Shaping a nanobody against a Paenibacillus AAA domain-containing protein

The surface this nanobody covers is a patch of helices and loops where acidic side chains lie among exposed aromatic and aliphatic ones. It belongs to an AAA domain-containing protein from Paenibacillus, and the sequence here may be just one domain. Every structure and outcome below reflects a model's prediction of the interface, with nothing measured at the bench.

Target: MSNNHAKIYVITGPCAAGKTTISGMIASKMNNSAFIQGDYIYLMVVGGFVVPWEDDGTYIDLFWENILAITENFIIRNISVVLEYVIFPEQTKRIVDRFKEKNIPIKYTVLMADENTIRERDSNRDVHERMGERAIILLNELKEMNIEEKYILDTTNLSKDQVVNTIMTENRFLL

Starting nanobody: EVQLVESGGGVVQPGGSLRLSCVASRITVSVRNMAWYRQTPGNQRDWLATIAEEDKTGYADSVKGRFTVSRDNAKNTVYLQMNSLRPEDTALYYCRDLTYDYWGQGTLVTVSS

Predicted starting complex, target first:
């Protein structure tokens, strides 16, 4: 048996679904863990500002290269990773393919809530983090993608502790 | 699943024009950074043009002045208008969502000399 017990949690969902809070709580419950907020990786480039309409794809390509490389550096040192970002089901193939040979368990969870709950949670966020109607657009896009139900966790009527426990204990989220 | 479906490719003479379409499903193009790329066999995909929010646009030097990117939000469609086509524009043309990194399957453009 391998002595490496590291695992990967991929936590995704619309804005205001609780991704950041839930991801931090999951990471805190493990002895050796890293929490990667995808927005921080995406925004690491500071110098040489490029407006969105002049972006030739460099930043999204760098995001994926960096996310996978950083995650691997933790995993090979037996440090589990909780990755929080908007990651659609087809994109999980990149993560699975990178870690296939290491036999690392990977869970994929799409946090969802009803529209009213998303609106309320968004309105309670710091002003600079609020997404307004864009949060609802993303929510509706995810609903229309026919994501396998086993990956979806509806948080509308669950406490944060119930959400964390469900993700950590249930095998249905395994990729 | 998210799909980006390109169409409008075909055979055209040098100096001619084509309009490519990219119809998106399951995502909303009006809030995305959408881009066009092209690829010749054995080479990497080359960026051509991006359309961002508020219809702000940018172009690679090789196509500036000849190609125009636009979109129709009601049809959830992005367009690439290609004018003054040259034999070196022969390629497989791809639509890409730069926000979440989705690709279409491509549409072939052949400019015969």
């Amino acid at each position: 048996m391998s002595n490496n017990h590291a695992k990967i949690y991929v936590i995704t969902g619309p804005c205001a679904a609780g991704k950041t809070t839930i991801s931090g709580m999951i990471a805190s419950k493990m002895n050796n863990s890293a929490f990667i907020q995808g927005d921080y990786i995406y925004l690491m480039v500071v110098g040489g500002f490029v407006v969105p309409w002049e972006d030739d794809g460099t930043y999204i390509d760098l995001f994926w290269e960096n996310i996978l490389a950083i995650t691997e550096n933790f995993i090979i040192r037996n440090i589990s990773v909780v990755l929080e970002y908007v990651i659609f089901p087809e994109q999980t193939k990149r993560i699975v393919d990178r870690f296939k040979e290491k036999n690392i368990p990977i869970k994929y969870t799409v946090l969802m809530a009803d529209e009213n709950t998303i609106r309320e949670r968004d309105s309670n966020r710091d002003v600079h983090e609020r997404m307004g109607e864009r949060a609802i657009i993303l929510l509706n896009e995810l609903k229309e993608m026919n994501i396998e139900e086993k990956y979806i966790l509806d948080t509308t009527n669950l406490s944060k502790d119930q959400v964390v426990n469900t993700i950590m204990t249930e095998n249905r989220f395994l990729l | 699943e998210v799909q980006l479906v390109e169409s409008g490719g075909g055979v055209v003479q040098p100096g001619g024009s084509l309009r490519l379409s990219c119809v998106a499903s399951r995502i909303t193009v009006s809030v995305r950074n959408m881009a066009w790329y092209r690829q010749t066999p054995g080479n990497q995909r080359d960026w051509l043009a991006t359309i961002a929010e508020e219809d702000k646009t940018g172009y690679a030097d090789s196509v500036k002045g000849r190609f125009t990117v636009s979109r129709d939000n009601a049809k959830n469609t992005v367009y690439l208008q290609m004018n003054s086509l040259r034999p070196e524009d022969t390629a497989l043309y791809y639509c890409r969502d730069l926000t979440y990194d989705y690709w279409g399957q491509g549409t072939l453009v052949t400019v015969s000399s």

Numbering runs sequentially along each chain and follows no antibody scheme. Each variant is made from the running best, initially the starting nanobody, and compared with it. All swaps are in the binder.

Variant 1. L98I moves the branch point of a CDR3 side chain. Leu98 only grazes the target's Asp55, Gly57 and Ile60. The predicted effect on binding is strongly unfavorable, and the swap is dropped. The model no longer places the binder reliably. Such light contacts do not explain this, though branching next to the backbone may disturb the shape of CDR3.

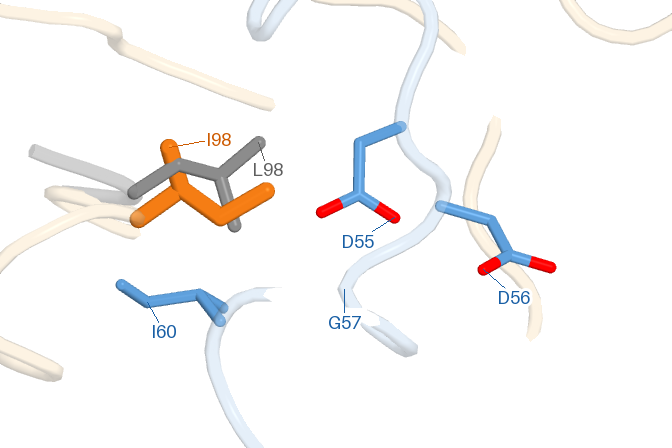
L98I beside target Asp55, Asp56, Gly57 and Ile60, with the old side chain gray, the new one orange and target residues blue. Throughout, dashed lines are the polar contacts of just the one model drawn; some don't hold up in repeat predictions, and the text doesn't count them.

Variant 2. R96I puts a hydrophobic side chain at the base of CDR3, where Arg96 forms a salt bridge with the target's Asp61. The computed verdict is severely detrimental, so arginine stays. No trustworthy complex emerges. Isoleucine cannot pair with a carboxylate, and Asp61 is probably left without a partner.

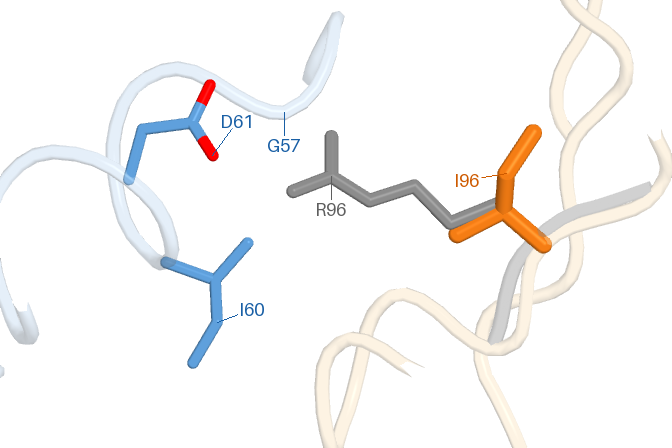
R96I, laid onto the earlier design's pose, near target Gly57, Ile60 and Asp61.

Variant 3. R26L in CDR1 comes with T99M in CDR3. Arg26 hydrogen-bonds to the target's Glu144 backbone and rests against Met145, while Thr99 just brushes Ile60. Against the running best, the pair is predicted to make a far poorer binder, and it is set aside. Leu26 touches Glu144, and the Met99 backbone hydrogen-bonds to Gln91. Elsewhere, binder Val31 gains contact with target Arg134, and binder Thr50 loses its hydrogen bond to the Asp55 backbone. The binder may sit differently, but this variant cannot tell us which swap is responsible.

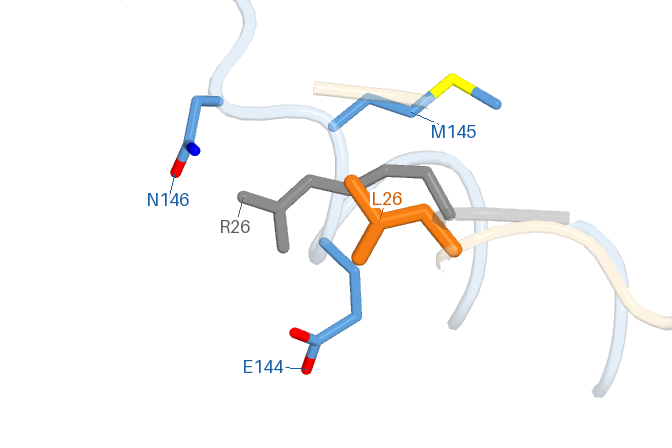
R26L beside target Glu144, Met145 and Asn146.

Variant 4. R96N offers a short, neutral amide in place of the arginine that pairs with the target's Asp61. Its modelled effect on binding is heavily unfavorable, and Arg96 remains. The binder's position is again uncertain. With isoleucine and asparagine faring alike, the site seems to need arginine's charge, its reach or both.

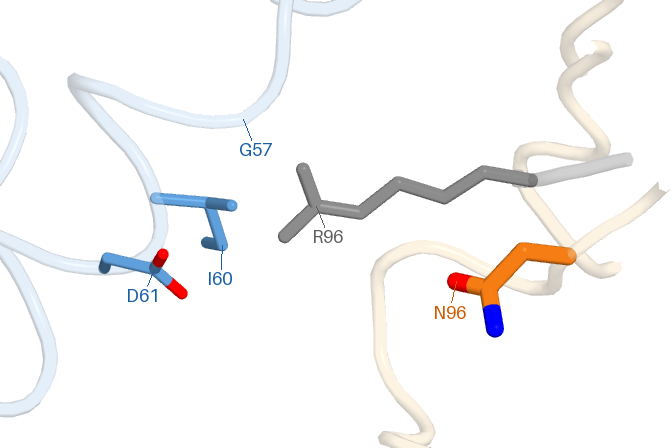
R96N near target Gly57, Ile60 and Asp61.

Variant 5. T50W adds a large ring in CDR2. Thr50 lies against the target's Trp53 and hydrogen-bonds to the Asp55 backbone. The prediction judges this variant highly detrimental, and it is discarded. The model finds no convincing arrangement of the two chains. Tryptophan removes the hydroxyl and is probably too large to fit beside Trp53.

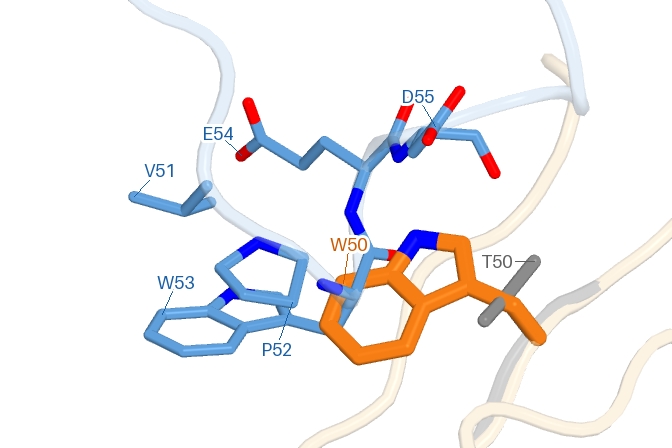
T50W, laid onto the earlier design's pose, near target Pro52, Trp53, Glu54 and Asp55.

Variant 6. I27D in CDR1 is combined with Y100H in CDR3. Ile27 makes glancing contact with the target's Glu141 and Met145. Tyr100 sits against Val86 and Phe88, and its backbone hydrogen-bonds to Gln91. Compared with the running best, the expected result is a much weaker binder, so neither swap is kept. There is no dependable pose to inspect. Aspartate might repel Glu141, or the smaller, more polar histidine might suit the hydrophobic patch poorly; the two effects cannot be separated.

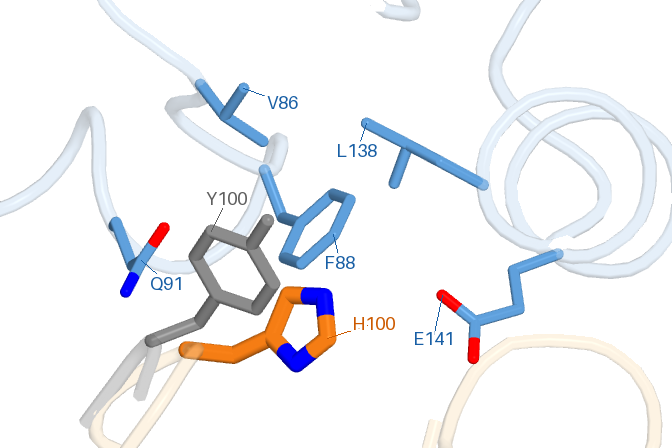
Y100H, laid onto the earlier design's pose, near target Val86, Phe88 and Gln91.

Variant 7. R26L is tried alone, replacing the arginine that touches the target's Met145 and hydrogen-bonds to the Glu144 backbone. The predicted effect on binding is favorable, and this becomes the running best. Leu26 gives up the hydrogen bond but nestles against both Glu144 and Met145. A compact hydrophobic side chain plausibly suits methionine and the carbon stem of glutamate, and has less flexibility to lose on binding. The result also points to T99M, alone or in combination, as the trouble in variant 3.

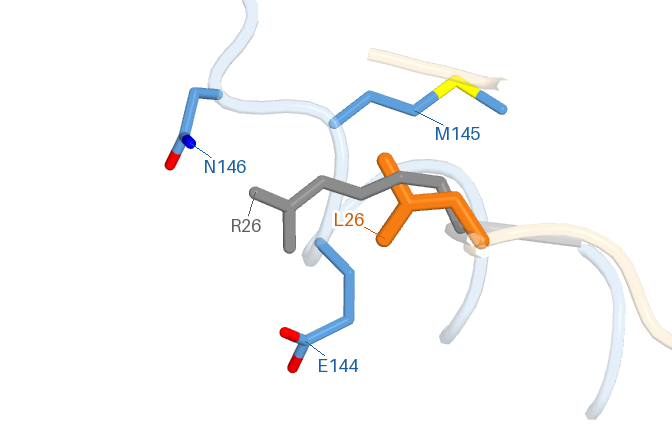
R26L with target Glu144, Met145 and Asn146.

Variant 8. L26F and R32Y bring two aromatic rings into CDR1. Leu26 contacts the target's Glu144 and Met145, and Arg32 forms a salt bridge with Glu141. The computed verdict is detrimental, so leucine and arginine stay. Phe26 keeps the same neighbors, while Tyr32 touches Glu141 and hydrogen-bonds to it. The binder's Val2 gains a backbone hydrogen bond to target Glu90, and its Thr28 loses contact with Ile137. Trading a charge pair for a neutral bond is a plausible cost, but the extra bulk at position 26 could also matter.

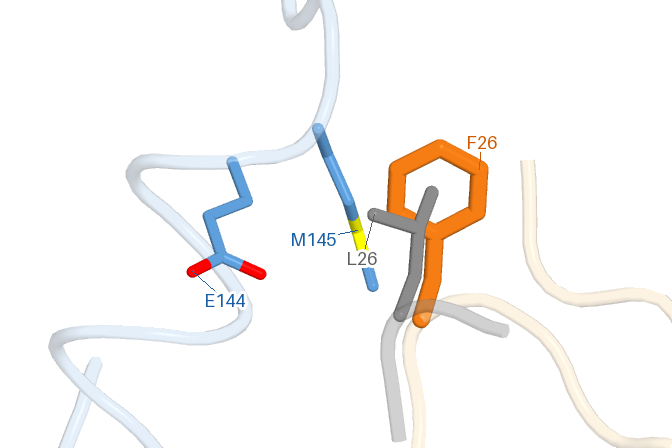
L26F beside target Glu144 and Met145.

Variant 9. Y100F and D101S alter adjacent CDR3 residues. Tyr100 covers the target's Val86 and Phe88. Asp101 touches Ile60 and forms a salt bridge with Arg94, while lying near the like charge of Asp61. Against the running best, the pair is predicted to give a poorer binder and is not carried forward. Phe100 retains tyrosine's contacts, including the backbone bond to Gln91, but Ser101 keeps only Ile60. Binder Val2 also leaves target Met145. Losing the salt bridge may outweigh any relief from repulsion, although neither swap is isolated.

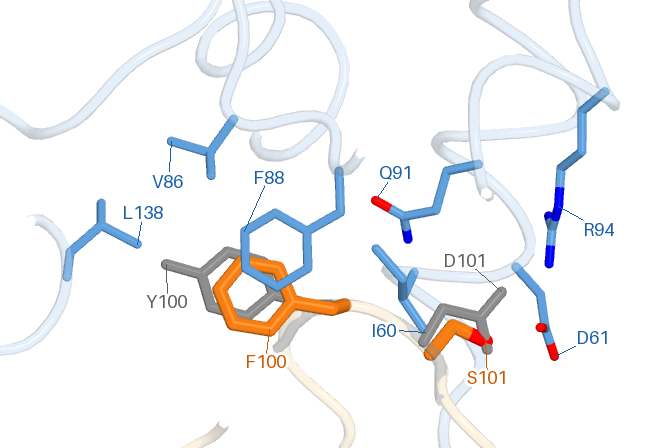
Y100F and D101S among target Ile60, Asp61, Val86, Phe88, Gln91 and Arg94.

Variant 10. Y100K substitutes a flexible, positive side chain for the ring that lies on the target's Val86 and Phe88. The modelled effect on binding is sharply unfavorable, and Tyr100 stays. The binder's placement becomes unreliable. Lysine lacks a flat face for this hydrophobic patch, and burying its charge there would probably be costly.

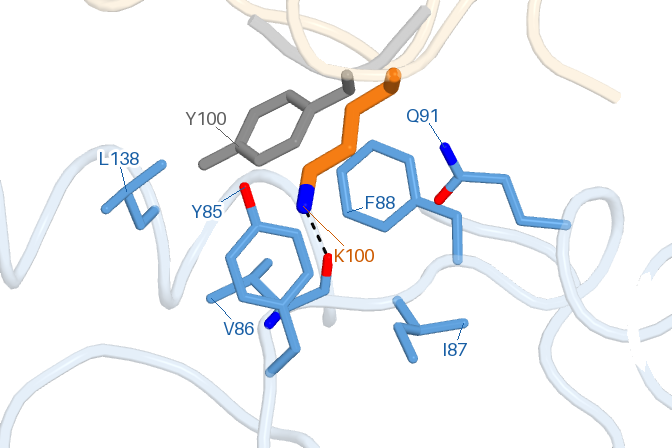
Y100K near target Val86, Phe88 and Gln91.

Variant 11. D101T exchanges the aspartate that touches the target's Ile60 and pairs with Arg94 for a neutral, branched residue. The prediction rates this variant as very detrimental, so it is dropped. No credible complex is produced. Like serine, threonine cannot form the salt bridge, and its branch may additionally strain the loop.

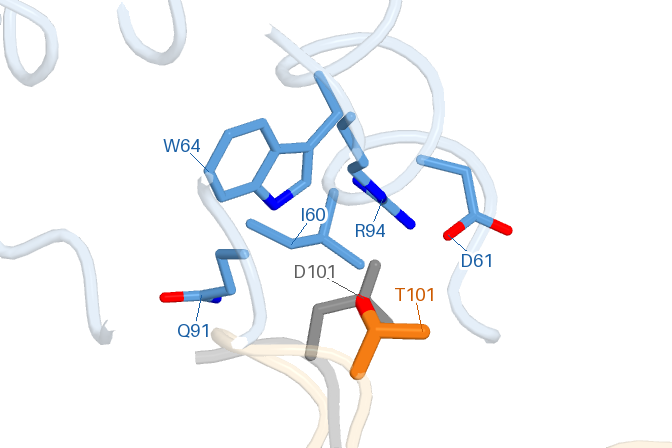
D101T near target Ile60, Asp61, Trp64, Gln91 and Arg94.

Variant 12. Y100F is paired with Y102H in CDR3. Tyr100 contacts the target's Val86 and Phe88, while Tyr102 leans on Phe88 and Glu90 and hydrogen-bonds to the latter. Compared with the running best, the pair is expected to make a better binder, and both swaps are carried forward. Phe100 preserves its predecessor's contacts, including the backbone bond to Gln91. His102 still touches Phe88 and hydrogen-bonds to Glu90, though it no longer leans on that glutamate, and binder Leu98 loses contact with target Asp55. With no contacts gained, the improvement has no clear explanation. Phenylalanine may avoid burying a hydroxyl, or histidine may fit more easily, but neither can take sole credit.

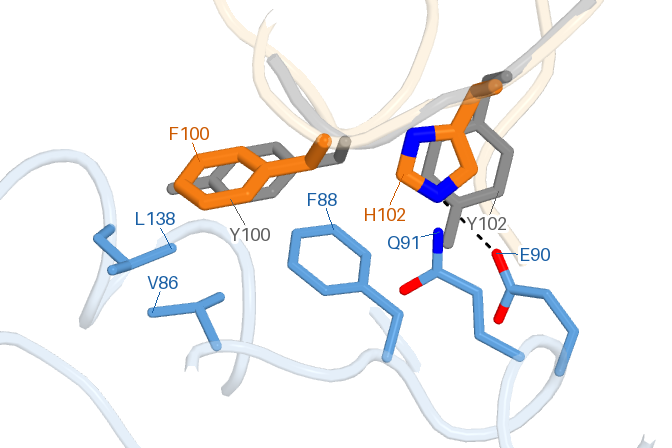
Y100F and Y102H beside target Val86, Phe88, Glu90 and Gln91.

Variant 13. R96S and T99L both fall in CDR3. Arg96 pairs with the target's Asp61, and Thr99 sits at the fringe of Ile60. The predicted effect on binding is strongly unfavorable, and neither swap is retained. The model cannot settle on a pose. Losing the salt bridge fits the other results at position 96, though a larger residue at 99 may contribute too.

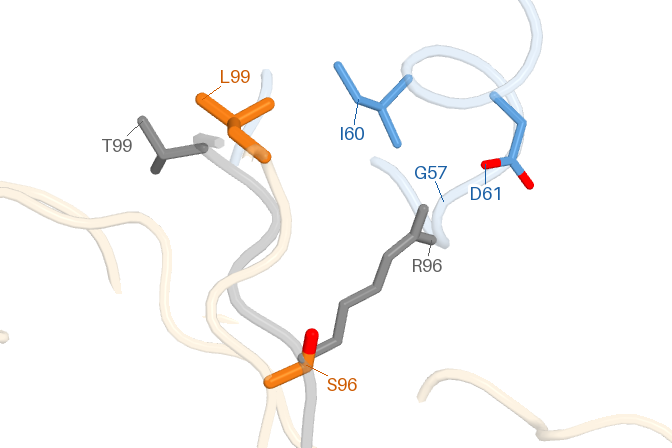
R96S and T99L, laid onto the earlier design's pose, near target Gly57, Ile60 and Asp61.

Variant 14. G58Q adds a side chain in CDR2, where Gly58 makes a backbone-to-backbone hydrogen bond with the target's Trp53. The computed verdict is severely detrimental, so glycine stays. Gln58 touches Trp53 and Glu54, but the backbone bond is gone. The binder's framework residue Trp47 also loses its contact with Glu54 and its hydrogen bond to the Asp55 backbone. Glycine probably permits a close approach that glutamine obstructs.

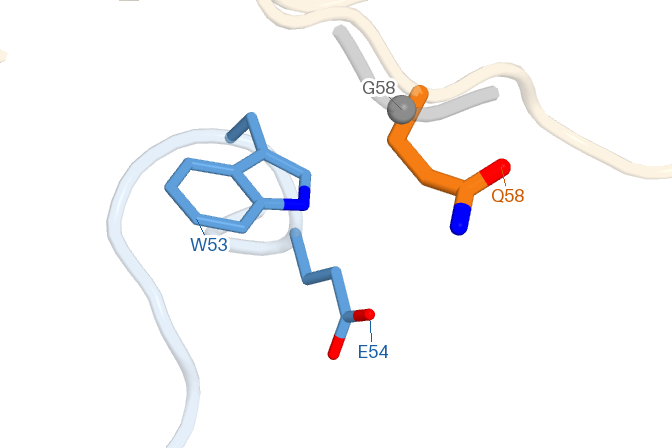
G58Q beside target Trp53 and Glu54.

Variant 15. D101Y replaces a small acid with a large ring. In the running best, Asp101 touches the target's Ile60 and Trp64, makes backbone hydrogen bonds with Gln91 and Arg94, and keeps its salt bridge to Arg94 despite nearby Asp61. Against that design, the swap is predicted to leave a far weaker binder, and it is discarded. The model offers no reliable placement. Tyrosine removes the charge, as serine and threonine do, and may also crowd the site.

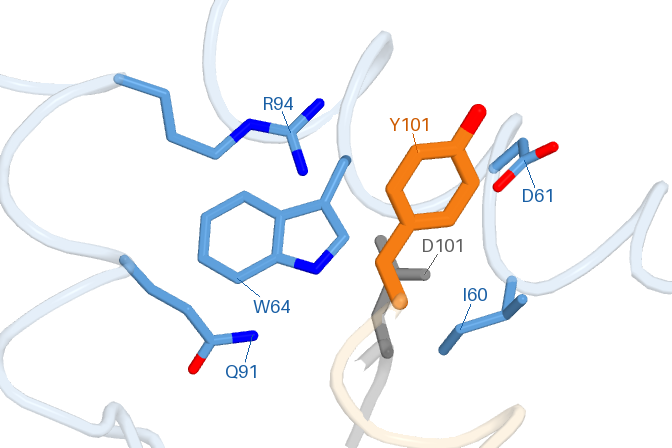
D101Y near target Ile60, Asp61, Trp64, Gln91 and Arg94.

The best design overall is variant 12, carrying R26L, Y100F and Y102H. It is predicted to bind far better than the starting nanobody, and its interface is modelled with confidence.

Final nanobody: EVQLVESGGGVVQPGGSLRLSCVASLITVSVRNMAWYRQTPGNQRDWLATIAEEDKTGYADSVKGRFTVSRDNAKNTVYLQMNSLRPEDTALYYCRDLTFDHWGQGTLVTVSS

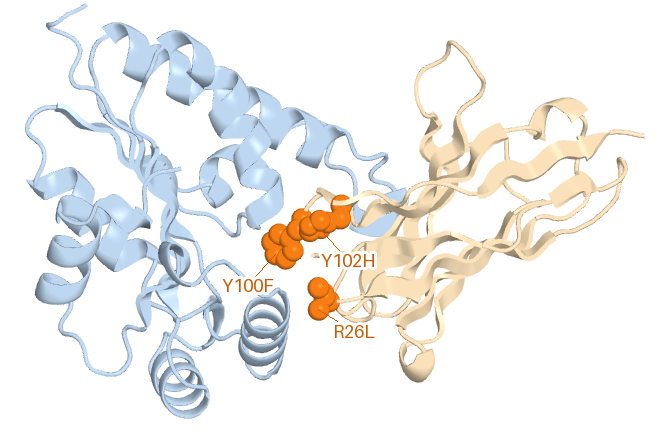
The final complex, with the target pale blue, the binder pale orange and the side chains that differ from the start as orange spheres.

For this target, the predictions favor complementary charges: binder Arg96 opposite Asp61, Asp101 opposite Arg94 and, less certainly, Arg32 opposite Glu141. They favor leucine at binder position 26 against Glu144 and Met145, a hydrophobic ring at 100 over Val86 and Phe88, and a ring at 102 that can hydrogen-bond to Glu90, with Phe100 and His102 the best pairing tried. Around the target's Trp53, they favor small residues, Thr50 and Gly58, that preserve hydrogen bonds to the target backbone. They argue against neutralizing the salt bridges, placing lysine on the hydrophobic patch, adding bulk beside Trp53, or assuming that lightly contacting Leu98 and Thr99 are free to change.